# Substitutions in a minibinder against Clostridium CapF

The target is the Clostridium capsular polysaccharide assembling protein CapF C-terminal domain-containing protein: MESQGFKIIKLATYNKRLNDEDKYGRIMTEKGELAILPADDINFLAYCDFIKGKEPRGNHYHKEKIEYLYVCKGRLKVYIKKAEDLEAEVHTFEMQGGDIVCIETGYTHAVEAIEEGYGIEFSKTKQEIIKQDSFYEKITEI

The starting design is a 73-residue minibinder: MSKAEELLEQARGLAGGGTSTDDFVKELEKLSKEELKEIIEFFEEALEEEDNPNIQNNLSMAISAAKYVLKEK

Backbone model:
């Protein structure tokens, strides 16, 4: 799994509070969801919508930025490929509400909405590095 | 406004700024190899002068896209 340029992080779901040992998880109550994310020491945080029938987000890779994406709501088709390797195949998988992906450096990625929603992107990579660290590669068919 | 200046304005709006990446790349594909080399230099000069980190990231993406298109020619 990590050899494919990404890692899925599964958050446990709780109906009252986290277990005493746990730092992260999804607390689902009648008040709604409170998700405590593994975002210690982040230097970048962004909110993004997922809109169905529109151009996929991404088609880029990073050389330094390690990117996390938490899907708050919706369903995404995720594309990942080893960057600039003409022989590498595009790997695809789906994410939905409650899923986190960590995308490694050197892997081109894109997401398209299967069901509309929104998510939170975050990174622990230092801000001064992130600002010039996006490199284009088209890996989606549309 | 020149074509180069129009493309620079589009580049400034790439990630999250209203410019479609697909449309921007299609415009780049219309350029010759020589024009692409010139536009890359123009974008690099603009990036050096840019202070806004979000626009810096967008210009980095635009340069990368132009190089990607150039490699395909």
């Amino acid at each position: 799994m990590e050899s494919q340029g990404f890692k899925i992080i599964k958050l446990a779901t709780y109906n009252k509070r986290l277990n005493d040992e746990d730092k992260y998880g999804r607390i689902m109550t009648e008040k709604g969801e409170l998700a405590i994310l593994p975002a210690d020491d982040i230097n970048f945080l962004a909110y993004c919508d997922f809109i169905k029938g529109k151009e996929p987000r991404g088609n880029h890779y990073h050389k330094e930025k390690i990117e996390y994406l938490y899907v708050c709501k919706g369903r995404l088709k995720v594309y990942i490929k080893k960057a600039e390797d003409l022989e590498a195949e595009v790997h695809t998988f789906e994410m939905q509400g409650g899923d986190i992906v960590c995308i490694e450096t050197g892997y081109t990625h894109a997401v398209e909405a299967i069901e509309e929603g929104y998510g939170i992107e975050f990174s622990k990579t230092k801000q001064e590095i992130i600002k010039q660290d996006s490199f284009y590669e088209k890996i989606t068919e549309i | 406004m020149s074509k180069a200046e129009e493309l620079l304005e589009q580049a400034r709006g790439l990630a999250g700024g209203g410019t479609s990446t697909d449309d921007f790349v299609k415009e780049l594909e219309k350029l010759s190899k020589e024009e692409l080399k010139e536009i890359i230099e123009f974008f690099e000069e603009a990036l050096e002068e840019e202070d806004n980190p979000n626009i810096q990231n967008n210009l980095s993406m635009a340069i990368s896209a132009a190089k990607y298109v150039l490699k395909e020619k």

The site is mostly loop, and includes the target's Glu55, His60 and the stretch from Lys131 to Lys138. The binder meets it mainly with helices 2 and 4. All structures and binding effects here are computed predictions, not experimental findings.

Every substitution is in the binder and is made on the current lead, the best design so far.

## Glutamate in place of Pro53

With Glu53, the design is about as good a predicted binder as the start, which remains the lead. Proline, in helix 4, only grazes the target's Lys131, while glutamate packs against it. Hydrogen bonds from binder Asn57 and Ser60 to target Ser134 are lost, perhaps cancelling any gain.

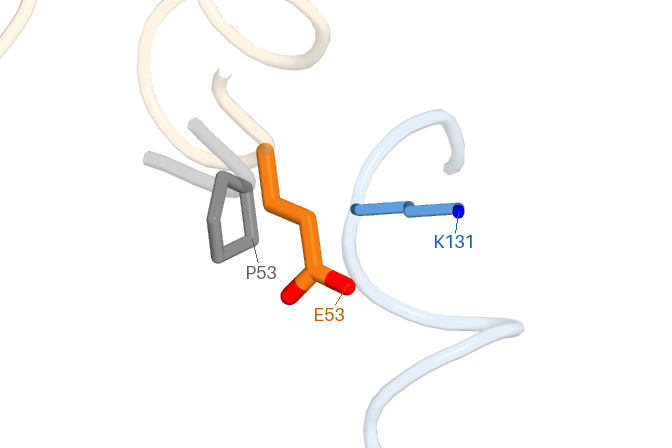
Glutamate in place of Pro53 near Lys131, with the old side chain gray, the new one orange and target residues blue. Here and below, any dashes link polar atoms that lie close in one sampled model; the text goes by what most predictions agree on, which may be fewer bonds.

## Isoleucine in place of Asp22

Ile22 gives a better predicted binder and becomes the current lead. In helix 2, aspartate forms a salt bridge with target Lys138 but sits close to the like-charged Glu55. Isoleucine keeps the packing and backbone hydrogen bond with Glu55, and binder Met61 gains a backbone hydrogen bond to target Ser134. Relieving the repulsion probably outweighs losing the salt bridge.

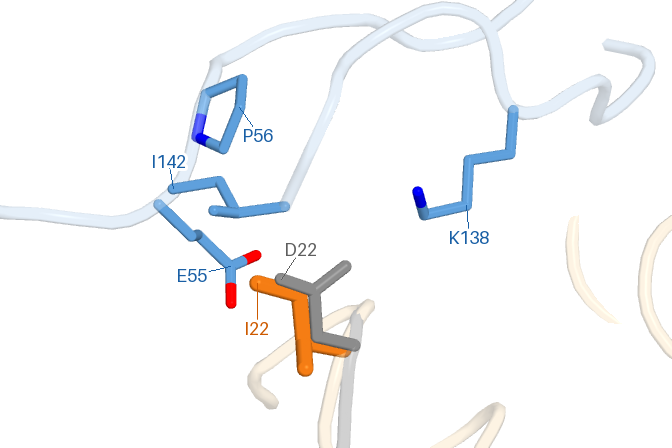
Isoleucine in place of Asp22, with target Glu55 and Lys138.

## Valine in place of Ala65 and Tyr68, glutamate in place of Lys71

This design is a far poorer predicted binder, with no reliable placement on the target. In the lead, Ala65 and Tyr68 of helix 4 pack against target Tyr136, Tyr68 also touches Glu137, and Lys71 just brushes Glu84. Crowding at position 65 is plausible, but the three effects cannot be separated.

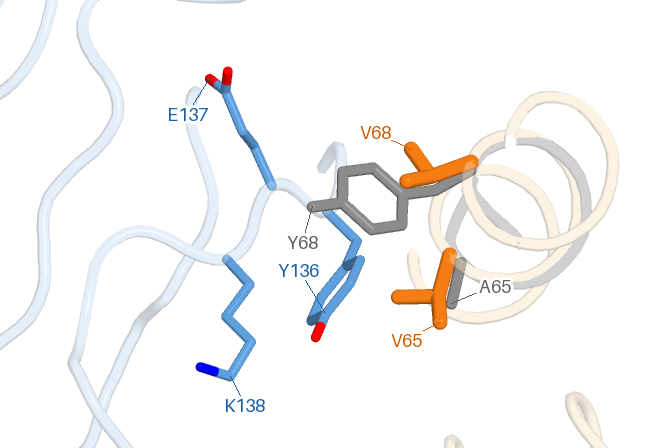
Valines in place of Ala65 and Tyr68, laid onto the lead's pose by target Tyr136 and Glu137.

## Isoleucine in place of Thr21

The result is a poorer predicted binder. Both side chains, in helix 2, pack on target Tyr136, and the backbone hydrogen bond to Glu55 survives. Binder Met61 loses its backbone bond to target Ser134, suggesting that the larger residue nudges the interface.

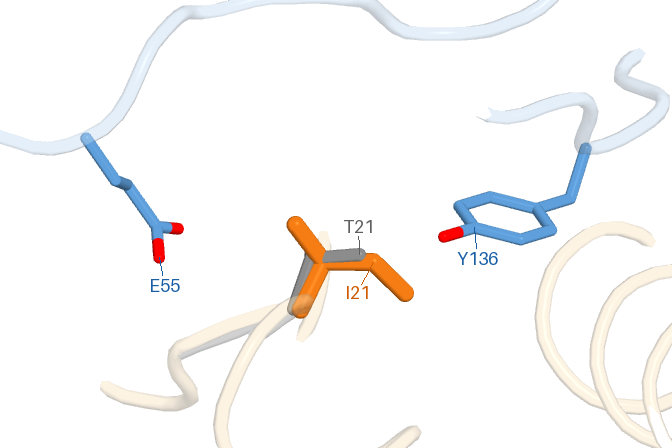
Isoleucine in place of Thr21, with target Glu55 and Tyr136.

## Asparagine in place of Ser64

Asn64 makes the design a poorer predicted binder. Serine, in helix 4, packs on target Phe135 and Tyr136 and hydrogen-bonds to the Tyr136 backbone. Asparagine keeps Phe135 but bonds to the Ser134 backbone instead. Binder Asn57 and Ser60 lose their bonds to Ser134, and Leu47 leaves target Gln132, so the longer side chain seems to disturb its neighbours.

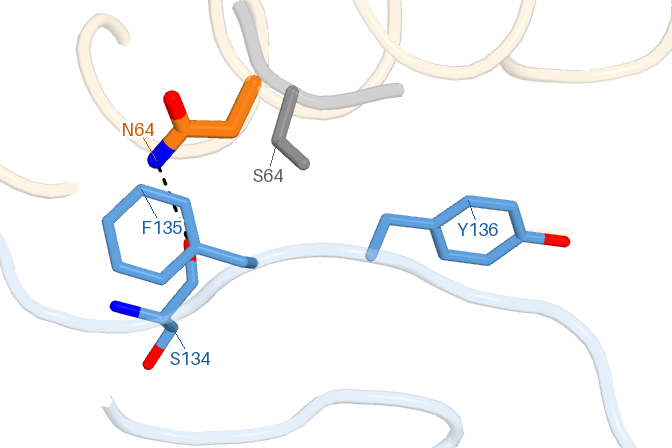
Asparagine in place of Ser64, with target Ser134, Phe135 and Tyr136.

## Tyrosine in place of Val25

With Tyr25, the design is a much poorer predicted binder and finds no dependable pose. Valine packs from helix 2 against target Tyr136, in a space that is probably too small for an aromatic ring.

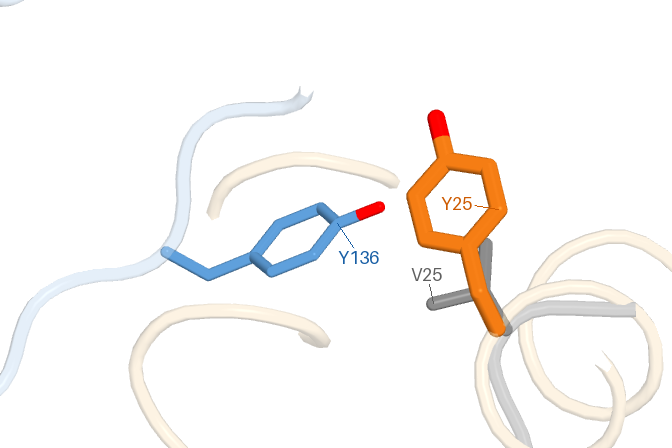
Tyrosine in place of Val25, beside target Tyr136.

## Proline in place of Thr21

A poorer predicted binder comes from Pro21. Proline packs on target Glu55 but loses threonine's backbone hydrogen bond to it, along with the Tyr136 contact. Proline has no backbone NH to donate, which likely explains the missing bond.

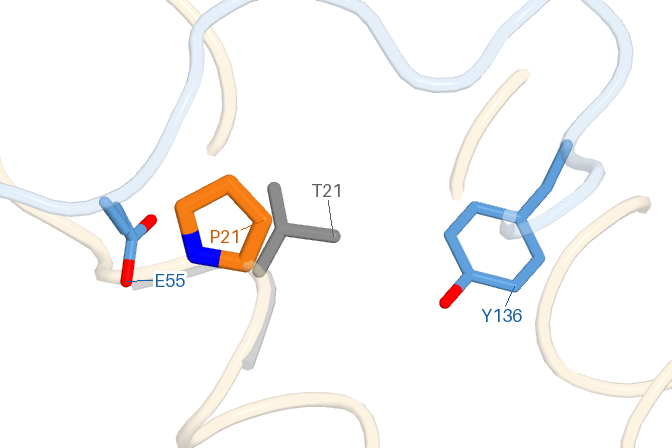
Proline in place of Thr21, with target Glu55 and Tyr136.

## Lysine in place of Met61

Lys61 yields a far poorer predicted binder, whose position on the target is uncertain. Methionine, in helix 4, packs against target His60, Ser134 and Tyr136. Lysine is similar in length, so its positive charge is the likely problem.

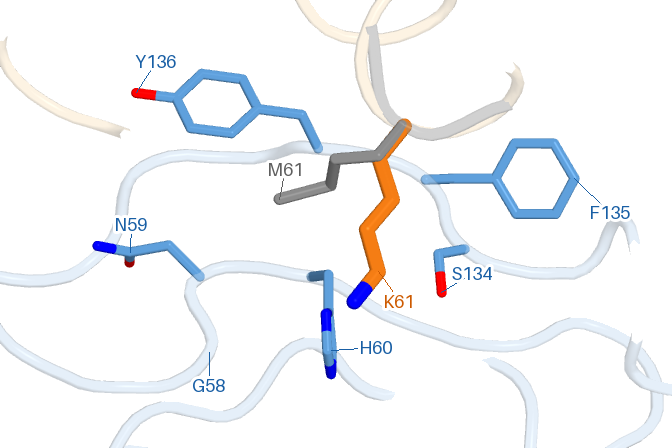
Lysine in place of Met61, laid onto the lead's pose by target His60, Ser134 and Tyr136.

## Arginine in place of Ser20, lysine in place of Met61, leucine in place of Lys71

Together these make a far poorer predicted binder that lacks a credible pose. The binder gives up Ser20, a loop residue hydrogen-bonded to target Glu55, and the peripheral Lys71. Lys61 alone has the same effect, so little can be learned about the other two.

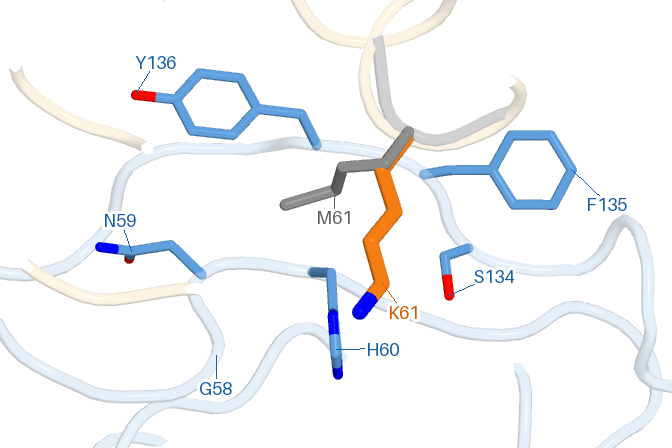
Lysine in place of Met61 in this variant, laid onto the lead's pose near target His60 and Ser134.

## Glutamate in place of Met61

The Glu61 design is a better predicted binder and takes over as the current lead. Glutamate retains methionine's packing on target His60 and Ser134 and the backbone bond to Ser134, and adds hydrogen bonds to both residues. Its packing on Tyr136 goes, as does a bond from binder Asn57 to Ser134. A carboxylate can accept hydrogen bonds from histidine and serine, whereas lysine's amino group only donates, which may explain the contrast.

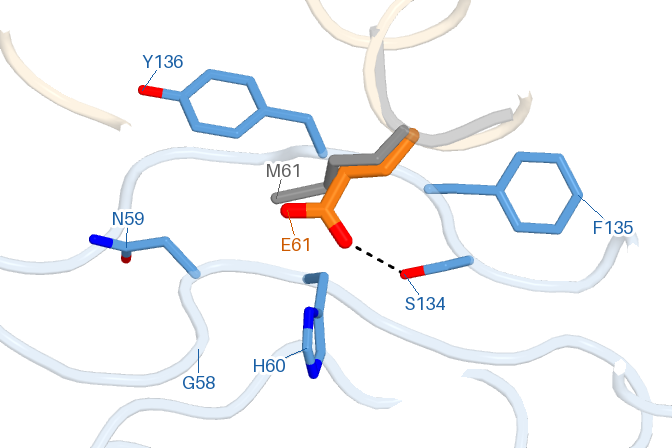
Glutamate in place of Met61, with target His60, Ser134 and Tyr136.

## Proline in place of Thr21, aspartate in place of Ile22, glutamate in place of Tyr68

This combination is a much poorer predicted binder, and no convincing complex forms. Pro21 and Asp22 have each fared worse than the residues they replace beside target Glu55. Glu68 puts an acid where tyrosine packs on target Tyr136 and the acidic Glu137. Any of them could contribute.

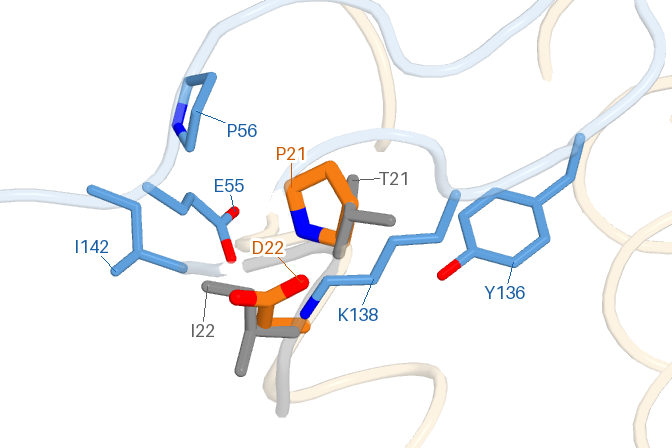
Proline in place of Thr21 and aspartate in place of Ile22, with target Glu55, Tyr136 and Lys138.

## Valine in place of Tyr68

On its own, Val68 produces a better predicted binder, now the current lead. It keeps tyrosine's packing on target Tyr136 and drops the contact with Glu137. The contacts do not explain the gain. The earlier design containing Val68 probably suffered from Val65 or Glu71, although it also lacked Glu61.

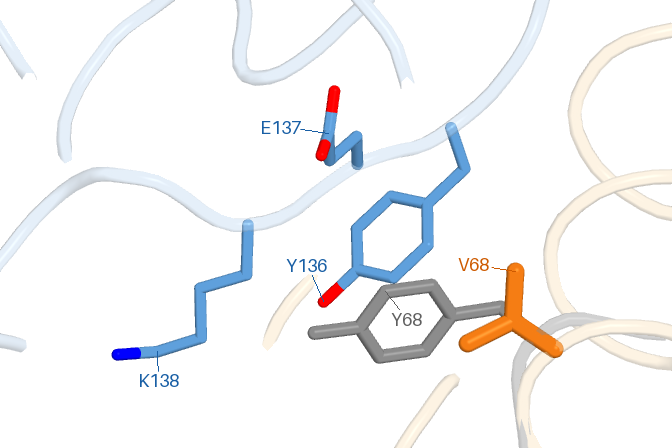
Valine in place of Tyr68, with target Tyr136 and Glu137.

## Leucine in place of Asn57

Leu57 leaves the design a far poorer predicted binder, and the pose shifts. In helix 4, Asn57 hydrogen-bonds to the backbone of target Lys131 and Asp133, whereas leucine only packs on Ser134. Although similar in size, leucine has no side-chain amide to pair with the loop backbone, which probably costs the binder an anchor.

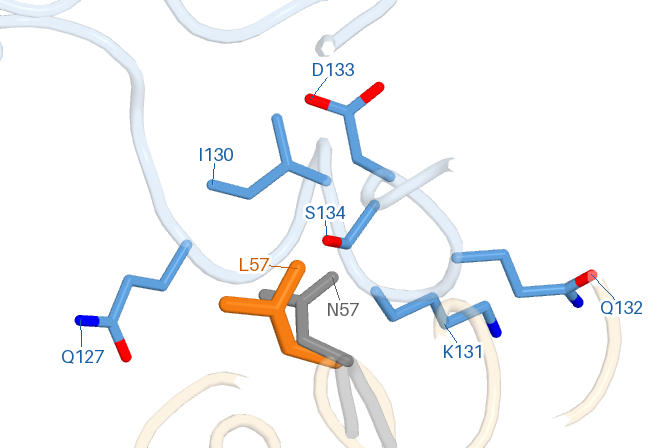
Leucine in place of Asn57, with target Lys131, Asp133 and Ser134.

## Histidine in place of Ile22, asparagine in place of Leu47, leucine in place of Ser64

The design is a far poorer predicted binder, with no trustworthy pose. In the lead, Ile22 packs on target Glu55, Leu47 of helix 3 packs on Gln132, and Ser64 bonds to the Tyr136 backbone. Given the Asn64 result, the bulky, nonpolar Leu64 is a suspect, but it is not tested alone.

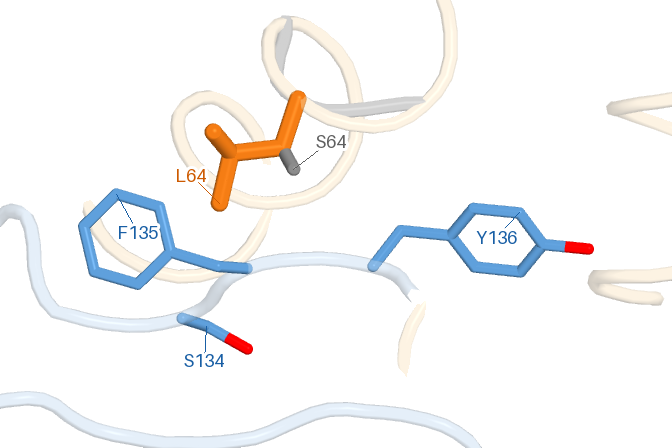
Leucine in place of Ser64, laid onto the lead's pose by target Ser134, Phe135 and Tyr136.

## Tyrosine in place of Glu61

Tyr61 is a poorer predicted binder than Glu61. The ring packs broadly on target His60, Ser134, Phe135 and Tyr136, and the residue hydrogen-bonds to the backbone of Gly58 and Asn59. However, glutamate's bonds to His60 and Ser134 disappear, as does binder Ser60's bond to Ser134. Those bonds seem worth more than the added surface.

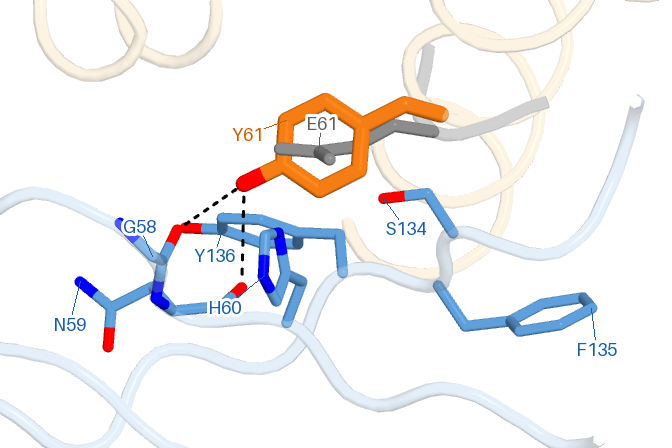
Tyrosine in place of Glu61, with target Gly58, Asn59, His60 and Ser134.

## Glutamate in place of Asp23, alanine in place of Leu47, threonine in place of Asp51

These three give a better predicted binder, which becomes the current lead. Position 23 in helix 2 and position 51 in a loop make no lasting target contact before or after. Alanine only skims target Gln132, where leucine packs. The contacts offer no reason for the gain, and no single substitution can be credited.

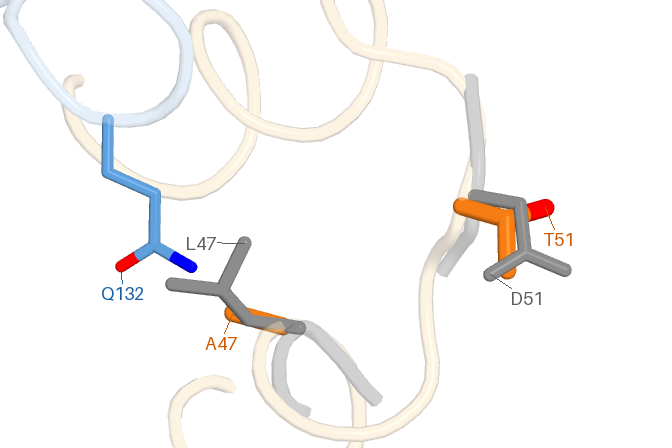
Alanine in place of Leu47 and threonine in place of Asp51, with target Gln132.

## Glutamine in place of Ala65

Gln65 turns the design into a much poorer predicted binder that cannot be placed with confidence. Alanine's methyl group lies against target Tyr136, apparently leaving little room for more. The earlier design with Val65 fits this reading.

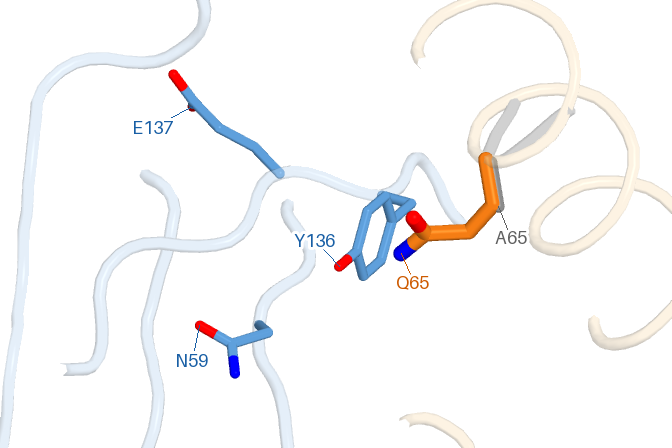
Glutamine in place of Ala65, laid onto the lead's pose by target Asn59, Tyr136 and Glu137.

## Isoleucine in place of Val25

With Ile25, the design is neither a better nor a poorer predicted binder, and the lead keeps valine. Both pack on target Tyr136, so the position seems to tolerate one extra carbon, though not tyrosine's ring.

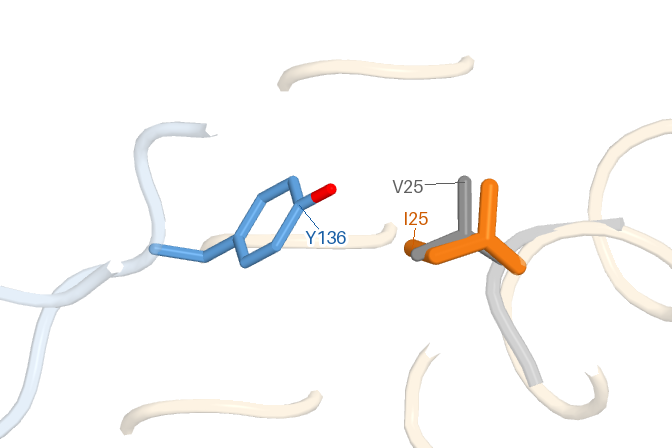
Isoleucine in place of Val25, beside target Tyr136.

## Leucine in place of Phe42

Leu42 gives a comparable predicted binder, so the lead is unchanged. This helix 3 position has no steady target contact with either hydrophobic side chain.

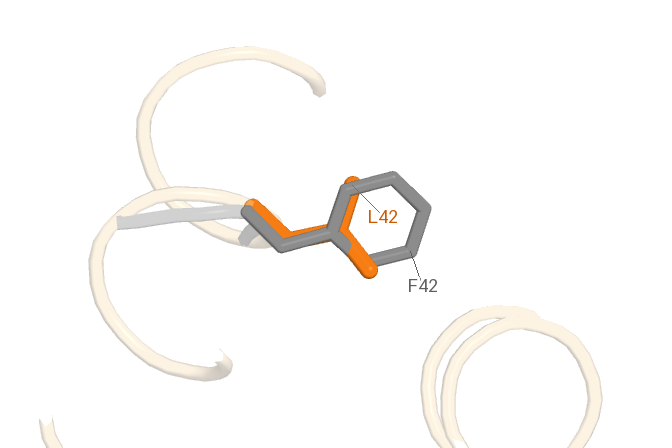
Leucine in place of Phe42, with no target residue close enough to draw.

## The resulting design

The best design carries Ile22, Glu23, Ala47, Thr51, Glu61 and Val68. It is a far better predicted binder than the start, with a confidently modelled interface.

Its sequence is: MSKAEELLEQARGLAGGGTSTIEFVKELEKLSKEELKEIIEFFEEAAEEETNPNIQNNLSEAISAAKVVLKEK

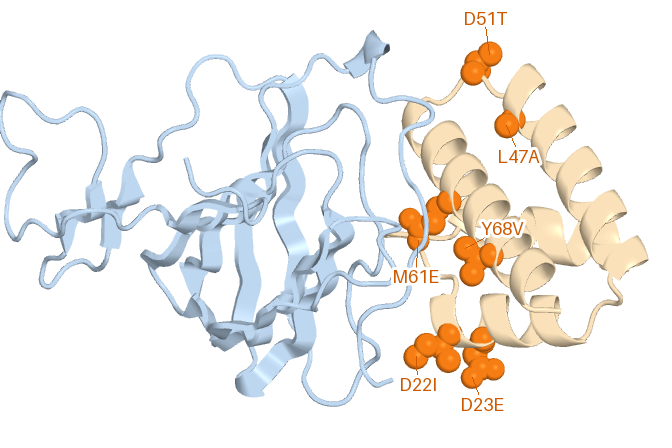
The whole final complex, with the target pale blue, the binder pale orange and side chains that differ from the start as orange spheres.

## What this target wants from a binder

The predictions favor polar side chains along helix 4 that hydrogen-bond to the target's loops. In the final model, binder Asn57 bonds to the backbone of target Ile130, Asp133 and Ser134, Ser60 to that of Ser134, and Ser64 to that of Tyr136. Binder Glu61 engages target His60 and Ser134.

Around target Tyr136, they favor compact binder residues: Thr21, valine or isoleucine at 25, Ala65 and Val68. Beside target Glu55, they favor an uncharged residue such as isoleucine at 22, with hydrogen bonds from binder Ser20 and the backbone of residues 21 and 22.

They disfavor bulk at binder positions 25, 64 and 65, proline or isoleucine at 21, aspartate at 22, leucine at 57, and lysine or tyrosine at 61.